Client: How does a binder cover a mostly helical surface where oily side chains lie among acids and arginines? That is the problem on the serine/threonine-protein kinase RsbW from Umezawaea.

The target sequence is: MGTPEQGPATTTDLDIRVPAGPAHLSSIRIATSGMAQSAAFDSDTVAELVLAVDEACSLLIRRASEGARLTCHFAVAHHVLLFRAQVSSPSTWVPKTTSFCWRVISSLADSASTMVDADGMLHIELRRREATLL

My starting nanobody is: QVQLQESGGGLVQAGGSLRLSCAASGITIDDLLLAWYRQTPGKQRERIAIISISGLTIYVDSVKGRFTISRDDAKNTMYLQMNSLIPEDTAVYYCNLFDWLSPPAEAFWGRGTQVTVSS

Predicted complex (target, then binder):
Amino acid sequence: MGTPEQGPATTTDLDIRVPAGPAHLSSIRIATSGMAQSAAFDSDTVAELVLAVDEACSLLIRRASEGARLTCHFAVAHHVLLFRAQVSSPSTWVPKTTSFCWRVISSLADSASTMVDADGMLHIELRRREATLL
Amino acid sequence: QVQLQESGGGLVQAGGSLRLSCAASGITIDDLLLAWYRQTPGKQRERIAIISISGLTIYVDSVKGRFTISRDDAKNTMYLQMNSLIPEDTAVYYCNLFDWLSPPAEAFWGRGTQVTVSS
Repeated sequence: MGTPEQGPATTTDLDIRVPAGPAHLSSIRIATSGMAQSAAFDSDTVAELVLAVDEACSLLIRRASEGARLTCHFAVAHHVLLFRAQVSSPSTWVPKTTSFCWRVISSLADSASTMVDADGMLHIELRRREATLL
Repeated sequence: QVQLQESGGGLVQAGGSLRLSCAASGITIDDLLLAWYRQTPGKQRERIAIISISGLTIYVDSVKGRFTISRDDAKNTMYLQMNSLIPEDTAVYYCNLFDWLSPPAEAFWGRGTQVTVSS
């Protein structure tokens, strides 16, 4: 019942914390590519995951409070990638609820969710699991 | 009300070029994930190109090197430049906008524009 990415024996985790600005997107792309490759995703899926994470981080950066830090967490296992990121965000972004939950963002990920927590942190979570039918 | 207007389709000879446009109204595209899809009769709609906010692009193999997706956020329009067209590119082409942060998250589709490539 703990967090699903807190170091199961079969996962590899990576945390990145940078100022919330576009200058560090290239480092996040490199990290995403490396983590997706270590999860044994093929090259097309690696590219999709890099684009999905880049999009999520770009959206968070656009909504970040002045001086905020972008915190990213990857957890990977064979053909599985979980990505979470958050920034401090002004309350004006979430006019009616403290959390949003939705399942699919195009064909780039199996599921995605967005949430604003009680501390005003905007979170995005992405999950990709390749269904190896064989 | 969100509306997407594709234009630029039509009949073209093999080896030719077309530029598709998708103009959006009722929504600004600058926070959106943008894509082009195509569909031939009897087949599922296929995503052929996608472009992120930061300008990263992905293409399916059948169009790599021939098609280029782009966005002009100031004109609220995205484009698909299609070069070296072949008869297999004949399809209805759809623009797609996806808003991650809208509650609930929404995808918006154009009505489609026909591209026909004759040999």

Consultant: It has to bury the oily groups while accommodating the charges. All structures and binding effects here are predictions from modelled interfaces, not measurements. Numbering runs sequentially along each chain, without an antibody scheme, and every edit is to the binder.

Client: What about glutamate in place of Leu56, in CDR2? The leucine rests against target Arg29, Leu51 and Asp54.

Consultant: Predicted affinity decreases sharply, and no reliable pose emerges. Glutamate might pair with the arginine, but it probably sacrifices nonpolar contact and brings a negative charge close to target Asp54.

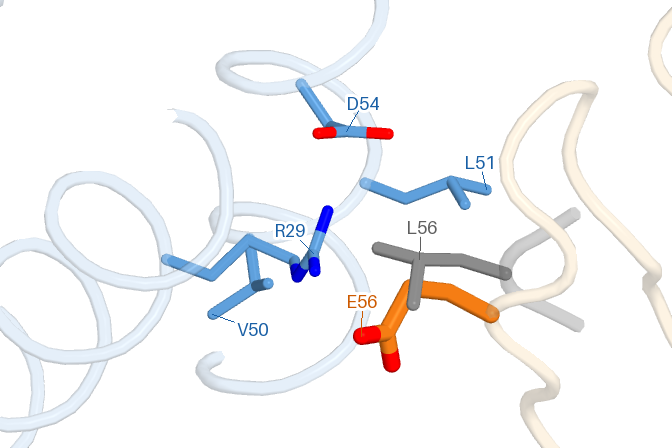
Glutamate in place of Leu56 near target Arg29, Leu51 and Asp54, with the old side chain gray, the new one orange and target residues blue. Only one of the repeated predictions is pictured each time, with dashes for its possible hydrogen bonds; the text goes by what most predictions agree on, which may be fewer bonds.

Client: Take phenylalanine in place of Leu32 in CDR1, with isoleucine in place of Pro103 in CDR3. The originals only graze target Glu55 and Lys96, respectively.

Consultant: Predicted binding is much weaker, with no dependable placement. Such light contacts don't explain the loss, though either edit could disturb its loop's shape.

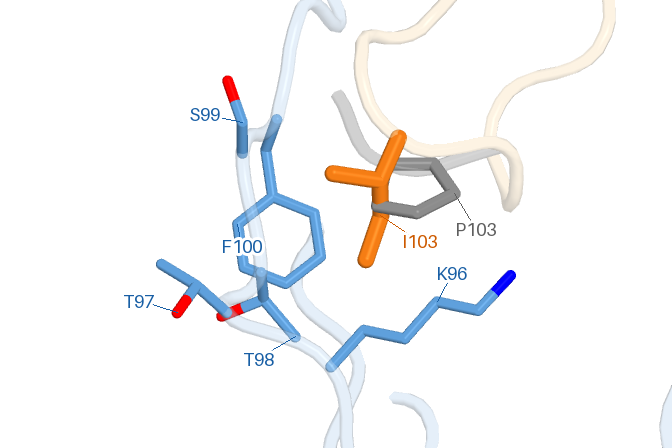
Isoleucine in place of Pro103, near target Lys96 through Phe100.

Client: Suppose we combine tyrosine in place of Leu32, glycine in place of Leu56 and arginine in place of Ala105. The leucines sit as before, and the CDR3 alanine touches target Trp102.

Consultant: That is expected to reduce affinity greatly, and the binder's position becomes uncertain. Glycine removes the leucine's packing surface, as might matter with glutamate too, but the other edits could share the blame.

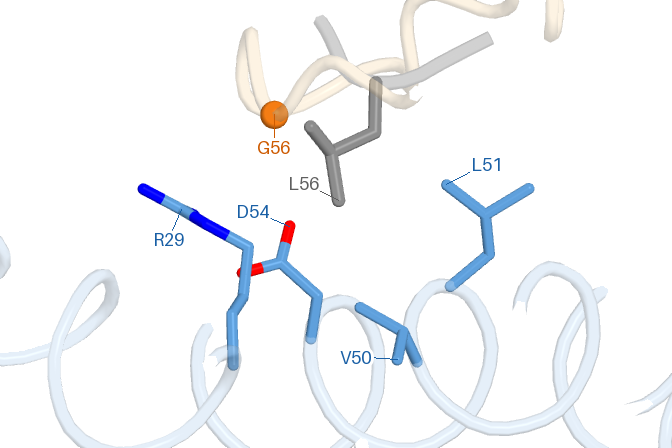
Glycine in place of Leu56, beside target Arg29, Val50, Leu51 and Asp54.

Client: How about asparagine in place of Asp30 and threonine in place of Ser52? The CDR1 aspartate has a backbone hydrogen bond with target Arg62, and the CDR2 serine meets target Leu51.

Consultant: The modelled interaction gets far weaker, leaving no trustworthy pose. Losing a negative charge near arginine could hurt, as could an extra methyl group in a tight space. This design cannot separate them.

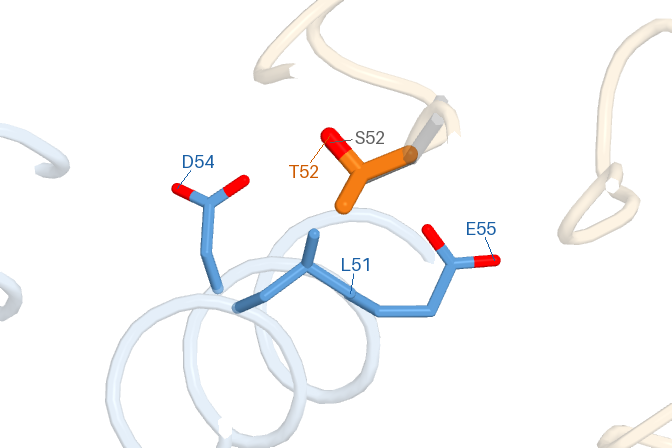
Threonine in place of Ser52, laid onto the earlier pose near target Leu51, Asp54 and Glu55.

Client: And glycine in place of Asp31? That CDR1 residue contacts target Leu59 and forms salt bridges with target Arg62 and Arg63.

Consultant: Predicted affinity decreases steeply, without a convincing complex. Glycine cannot answer those positive charges, and it may also loosen the loop.

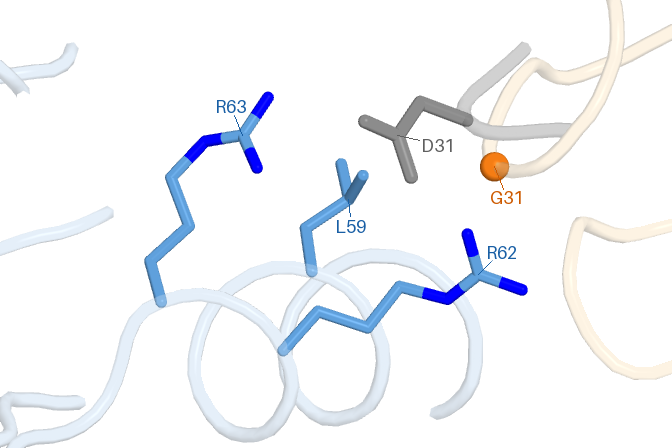
Glycine in place of Asp31, laid onto the earlier pose by target Leu59, Arg62 and Arg63.

Client: In CDR3, consider glycine in place of Trp100 and alanine in place of Leu101. The tryptophan lies against target Glu55, Ala56, Leu59, Trp102, Ile105, Ile124 and Leu126. The leucine reaches target Leu59, Arg63, Trp93 and Thr114.

Consultant: Predicted binding is weaker, and no pose is well supported. Together the edits strip away much of the loop's hydrophobic bulk, probably leaving that oily patch unfilled.

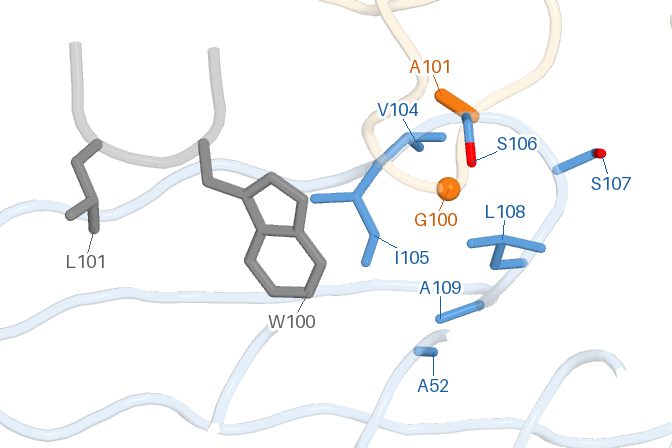
Glycine in place of Trp100 and alanine in place of Leu101, laid onto the earlier pose with target Ala52 and Val104 through Ala109.

Client: What does isoleucine in place of Ser52 do alone, where serine meets target Leu51?

Consultant: It is expected to reduce affinity severely, and the placement is unresolved. Isoleucine and threonine both branch close to the backbone, so I infer that this spot has little spare room, despite its oily neighbour.

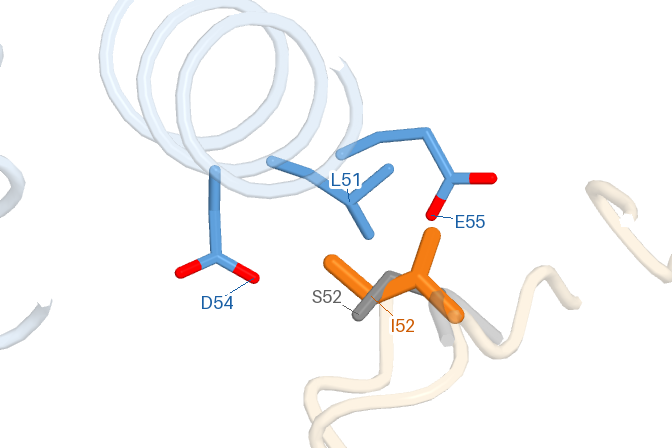
Isoleucine in place of Ser52, laid onto the earlier pose beside target Leu51, Asp54 and Glu55.

Client: Next door is asparagine in place of Ile53. The isoleucine touches target Glu55, Ser58, Leu59 and Arg62, with a backbone hydrogen bond to Glu55.

Consultant: Predicted affinity increases, so this replaces the starting design as the running best. Asparagine keeps that bond and adds hydrogen bonds with target Glu55 and Ser58, plus a backbone one with target Arg62. An amide can both donate and accept, which probably suits these polar neighbours better than hydrocarbon does.

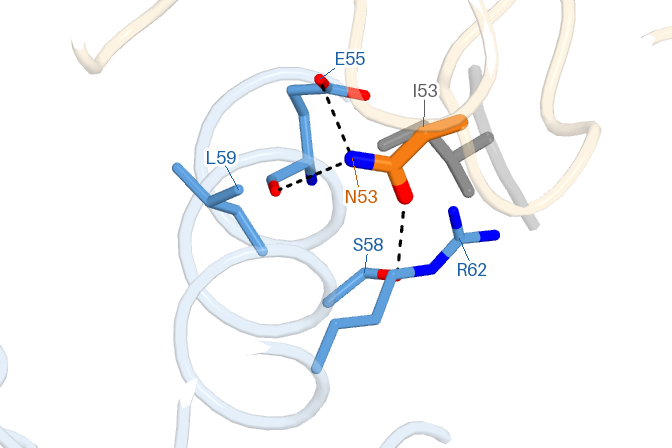
Asparagine in place of Ile53, among target Glu55, Ser58, Leu59 and Arg62.

Client: Building on Asn53, try threonine in place of Leu32 and serine in place of Asp99. The leucine skims target Glu55, while the CDR3 aspartate pairs with target Lys96 and touches target Phe100.

Consultant: The modelled interaction gets much weaker, with no credible pose. The lost salt bridge is a plausible cause. However, every design altering Leu32 so far fares badly, always alongside other edits, so that leucine may matter too.

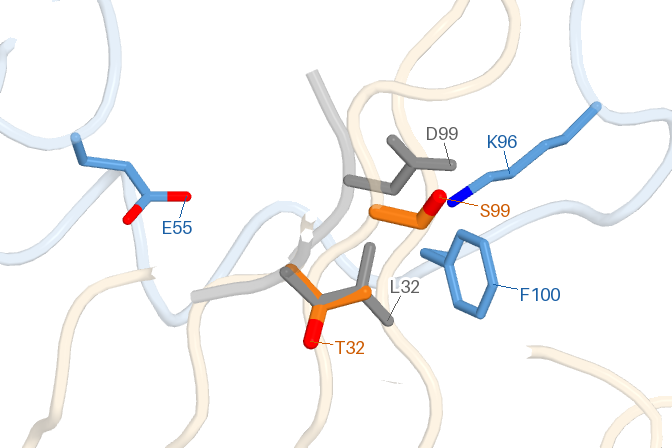
Serine in place of Asp99 and threonine in place of Leu32, laid onto the earlier pose near target Glu55, Lys96 and Phe100.

Client: What of leucine in place of Ile50? In the running best, this CDR2 residue sits against target Leu51 and Leu108.

Consultant: Predicted binding is far weaker. Leucine only brushes those residues, binder Asn53 loses its backbone bond with target Arg62, and binder Phe98 leaves target Ile105. In this pose, moving a branch seems enough to unsettle nearby contacts.

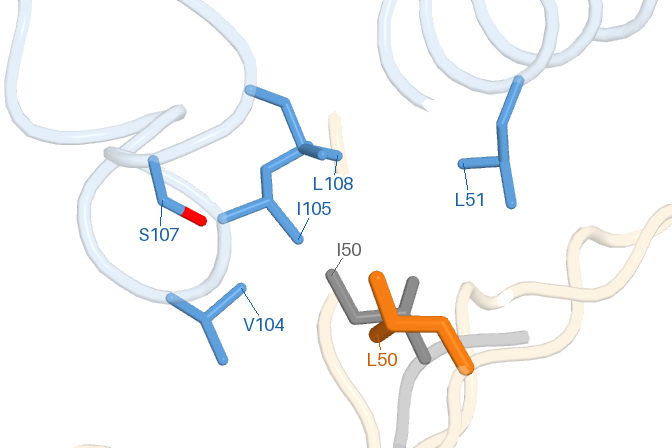
Leucine in place of Ile50, facing target Leu51, Val104 and Leu108.

Client: Now take valine in place of Ile58, leucine in place of Phe98 and phenylalanine in place of Leu101. In CDR2, Ile58 touches target Ala47, Glu48 and Leu51. In CDR3, Phe98 meets target Trp102, Val104 and Ile105, and Leu101 meets target Leu59, Arg63, Trp93 and Leu122.

Consultant: The combination is expected to enhance affinity and becomes the running best. The pose shifts: valine keeps target Glu48 and Leu51, leucine contacts target Phe100, Cys101 and Val104, and phenylalanine rests on target Trp93. Framework Lys64 gains a salt bridge with target Asp44, while binder Asp31 loses its bridge with target Arg62. The overall fit may be better, but no single edit can take the credit.

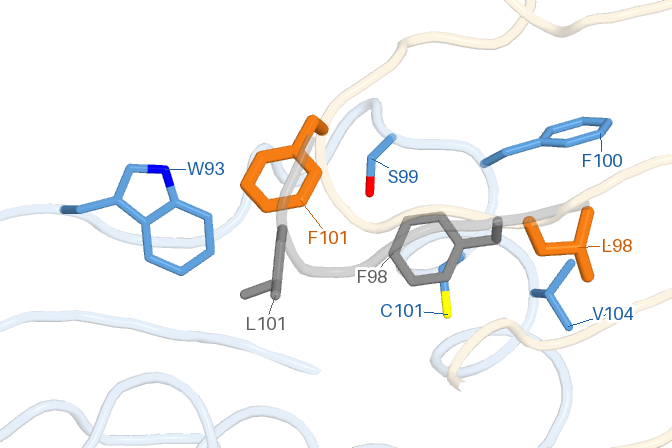
Phenylalanine in place of Leu101 and leucine in place of Phe98, with the old binder laid onto the new pose near target Trp93, Phe100, Cys101 and Val104.

Client: From there, what about leucine in place of Ile50, together with histidine in place of Pro104? The isoleucine now just grazes target Leu51, Val104 and Leu108, and the CDR3 proline lies against target Phe100 and Arg103.

Consultant: Predicted binding is stronger, and both edits join the running best. Leucine packs against all three of those hydrophobic residues, while histidine merely brushes target Lys96. Binder Asp31 regains its bridge with target Arg62, and binder Trp100 hydrogen-bonds to target Glu55. The shifted pose apparently accommodates leucine, though that needn't make it the cause of the gain.

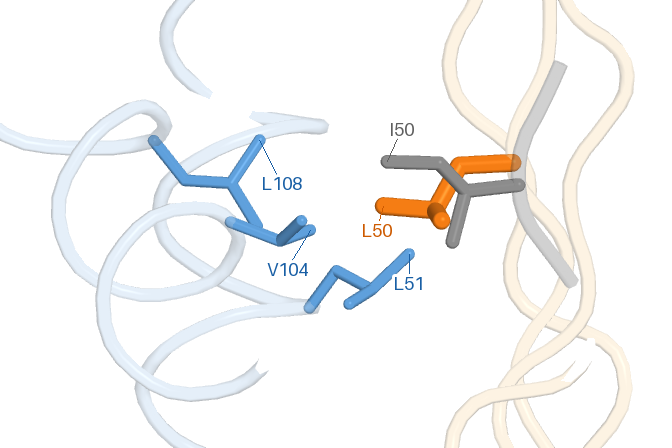
Leucine in place of Ile50, with target Leu51, Val104 and Leu108.

Client: Then what happens with isoleucine in place of Leu50, the residue packed against target Leu51, Val104 and Leu108?

Consultant: Predicted affinity is essentially unchanged, so the running best keeps leucine. Isoleucine touches target Leu51 and Val104 only lightly, yet either isomer seems acceptable in this pose. That points to histidine in place of Pro104 as the likelier source of the previous gain, although its own contacts don't explain why.

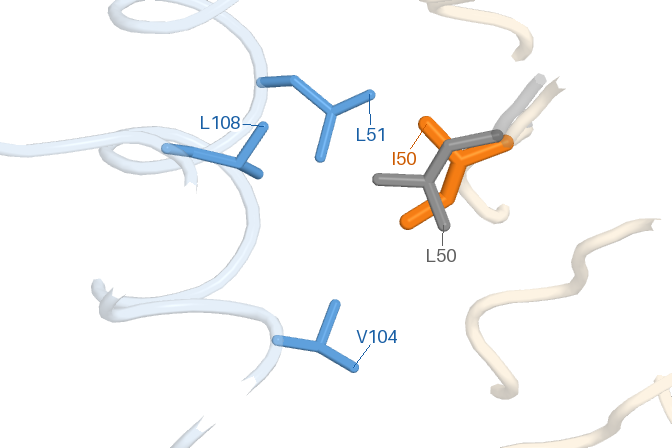
Isoleucine in place of Leu50, by target Leu51, Val104 and Leu108.

Client: Consider isoleucine in place of Val58, tyrosine in place of Trp100 and tyrosine in place of His104. Valine contacts target Ala47, Glu48 and Leu51, and histidine skims target Lys96. Tryptophan hydrogen-bonds to target Glu55 and packs against it and target Ala56, Leu59, Cys101, Trp102 and Ile105.

Consultant: Predicted affinity decreases greatly. Binder Ile58 additionally reaches target Leu108, and binder Tyr104 still just skims the lysine. Binder Tyr100 bonds to the backbone of target Cys101 but loses target Glu55, Ala56 and Trp102. The smaller ring probably fills the site less well, though these edits aren't isolated.

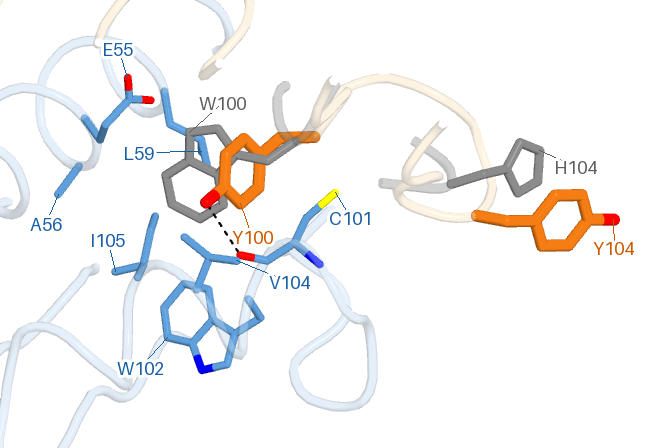
Tyrosine in place of Trp100 and of His104, with target Glu55, Ala56, Leu59, Cys101, Trp102 and Ile105.

Client: How about phenylalanine in place of Trp100, threonine in place of Phe101 and serine in place of Ala107? Tryptophan has those same contacts. Binder Phe101 now lies against target Ser58, Leu59 and Arg62, with a backbone bond to target Arg63, and the CDR3 alanine touches target Phe100.

Consultant: The modelled interaction gets far weaker, and no pose is reliable. Phenylalanine lacks tryptophan's reach and hydrogen-bond donor, while the other edits put hydroxyls where nonpolar side chains packed. Any of these could contribute.

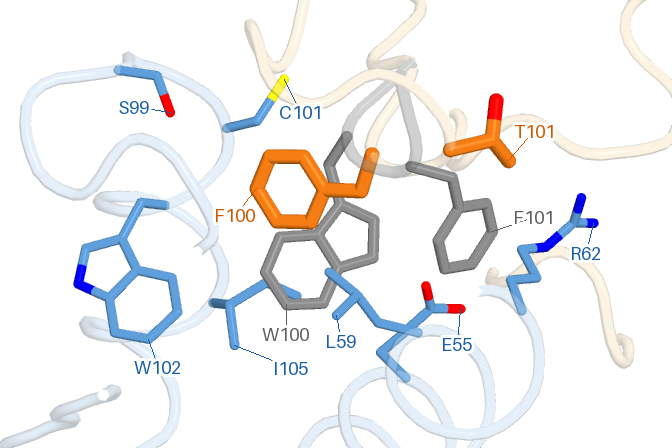
Phenylalanine in place of Trp100 and threonine in place of Phe101, laid onto the earlier pose near target Glu55, Leu59, Arg62, Trp102 and Ile105.

Client: And histidine in place of Leu33, with glutamine in place of Ser102? The CDR1 leucine lightly touches target Leu51, Glu55, Val104 and Ile105, and the CDR3 serine grazes target Arg63 and Trp93.

Consultant: This is expected to reduce affinity sharply, with the placement left uncertain. A polar ring may suit that mostly oily neighbourhood poorly, but the faint contacts offer no firm explanation.

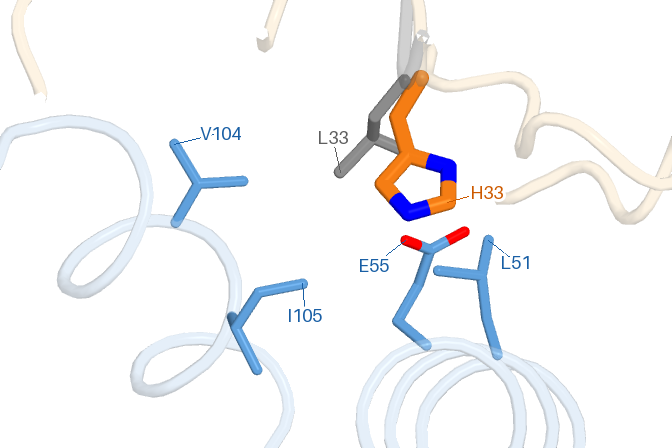
Histidine in place of Leu33, laid onto the earlier pose near target Leu51, Glu55, Val104 and Ile105.

Client: Which design comes out best overall?

Consultant: The one carrying Leu50, Asn53, Val58, Leu98, Phe101 and His104. Its predicted binding is much stronger than the starting design's, and its interface is modelled with confidence.

Its sequence is: QVQLQESGGGLVQAGGSLRLSCAASGITIDDLLLAWYRQTPGKQRERIALISNSGLTVYVDSVKGRFTISRDDAKNTMYLQMNSLIPEDTAVYYCNLLDWFSPHAEAFWGRGTQVTVSS

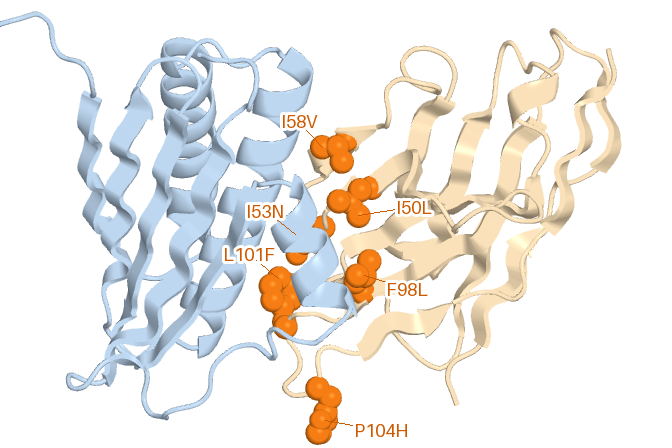
The whole final complex, with the target pale blue, the binder pale orange and side chains that differ from the start as orange spheres.

Client: So what does this target want from a binder?

Consultant: The predictions favor a hydrophobic core with matched polar partners around it. Binder Trp100 spans target Leu59, Trp102 and Ile105 while bonding to target Glu55, flanked by nonpolar binder Leu98 and Phe101. Aliphatic side chains at binder positions 50, 56 and 58 surround target Leu51, with the preference at 50 depending on the pose.

They also favor a small serine at binder position 52 and asparagine at 53, although the latter's hydrogen bonds don't persist in the final model. Binder Asp31 answers target Arg62, and binder Lys64 answers target Asp44. Histidine at binder position 104 appears helpful for unclear reasons.

On the binder, the predictions argue against an acid at 56, branching at 52 and glycine at 31. More tentatively, since those edits come in groups, avoid shrinking Trp100 or replacing Leu32 and Leu33.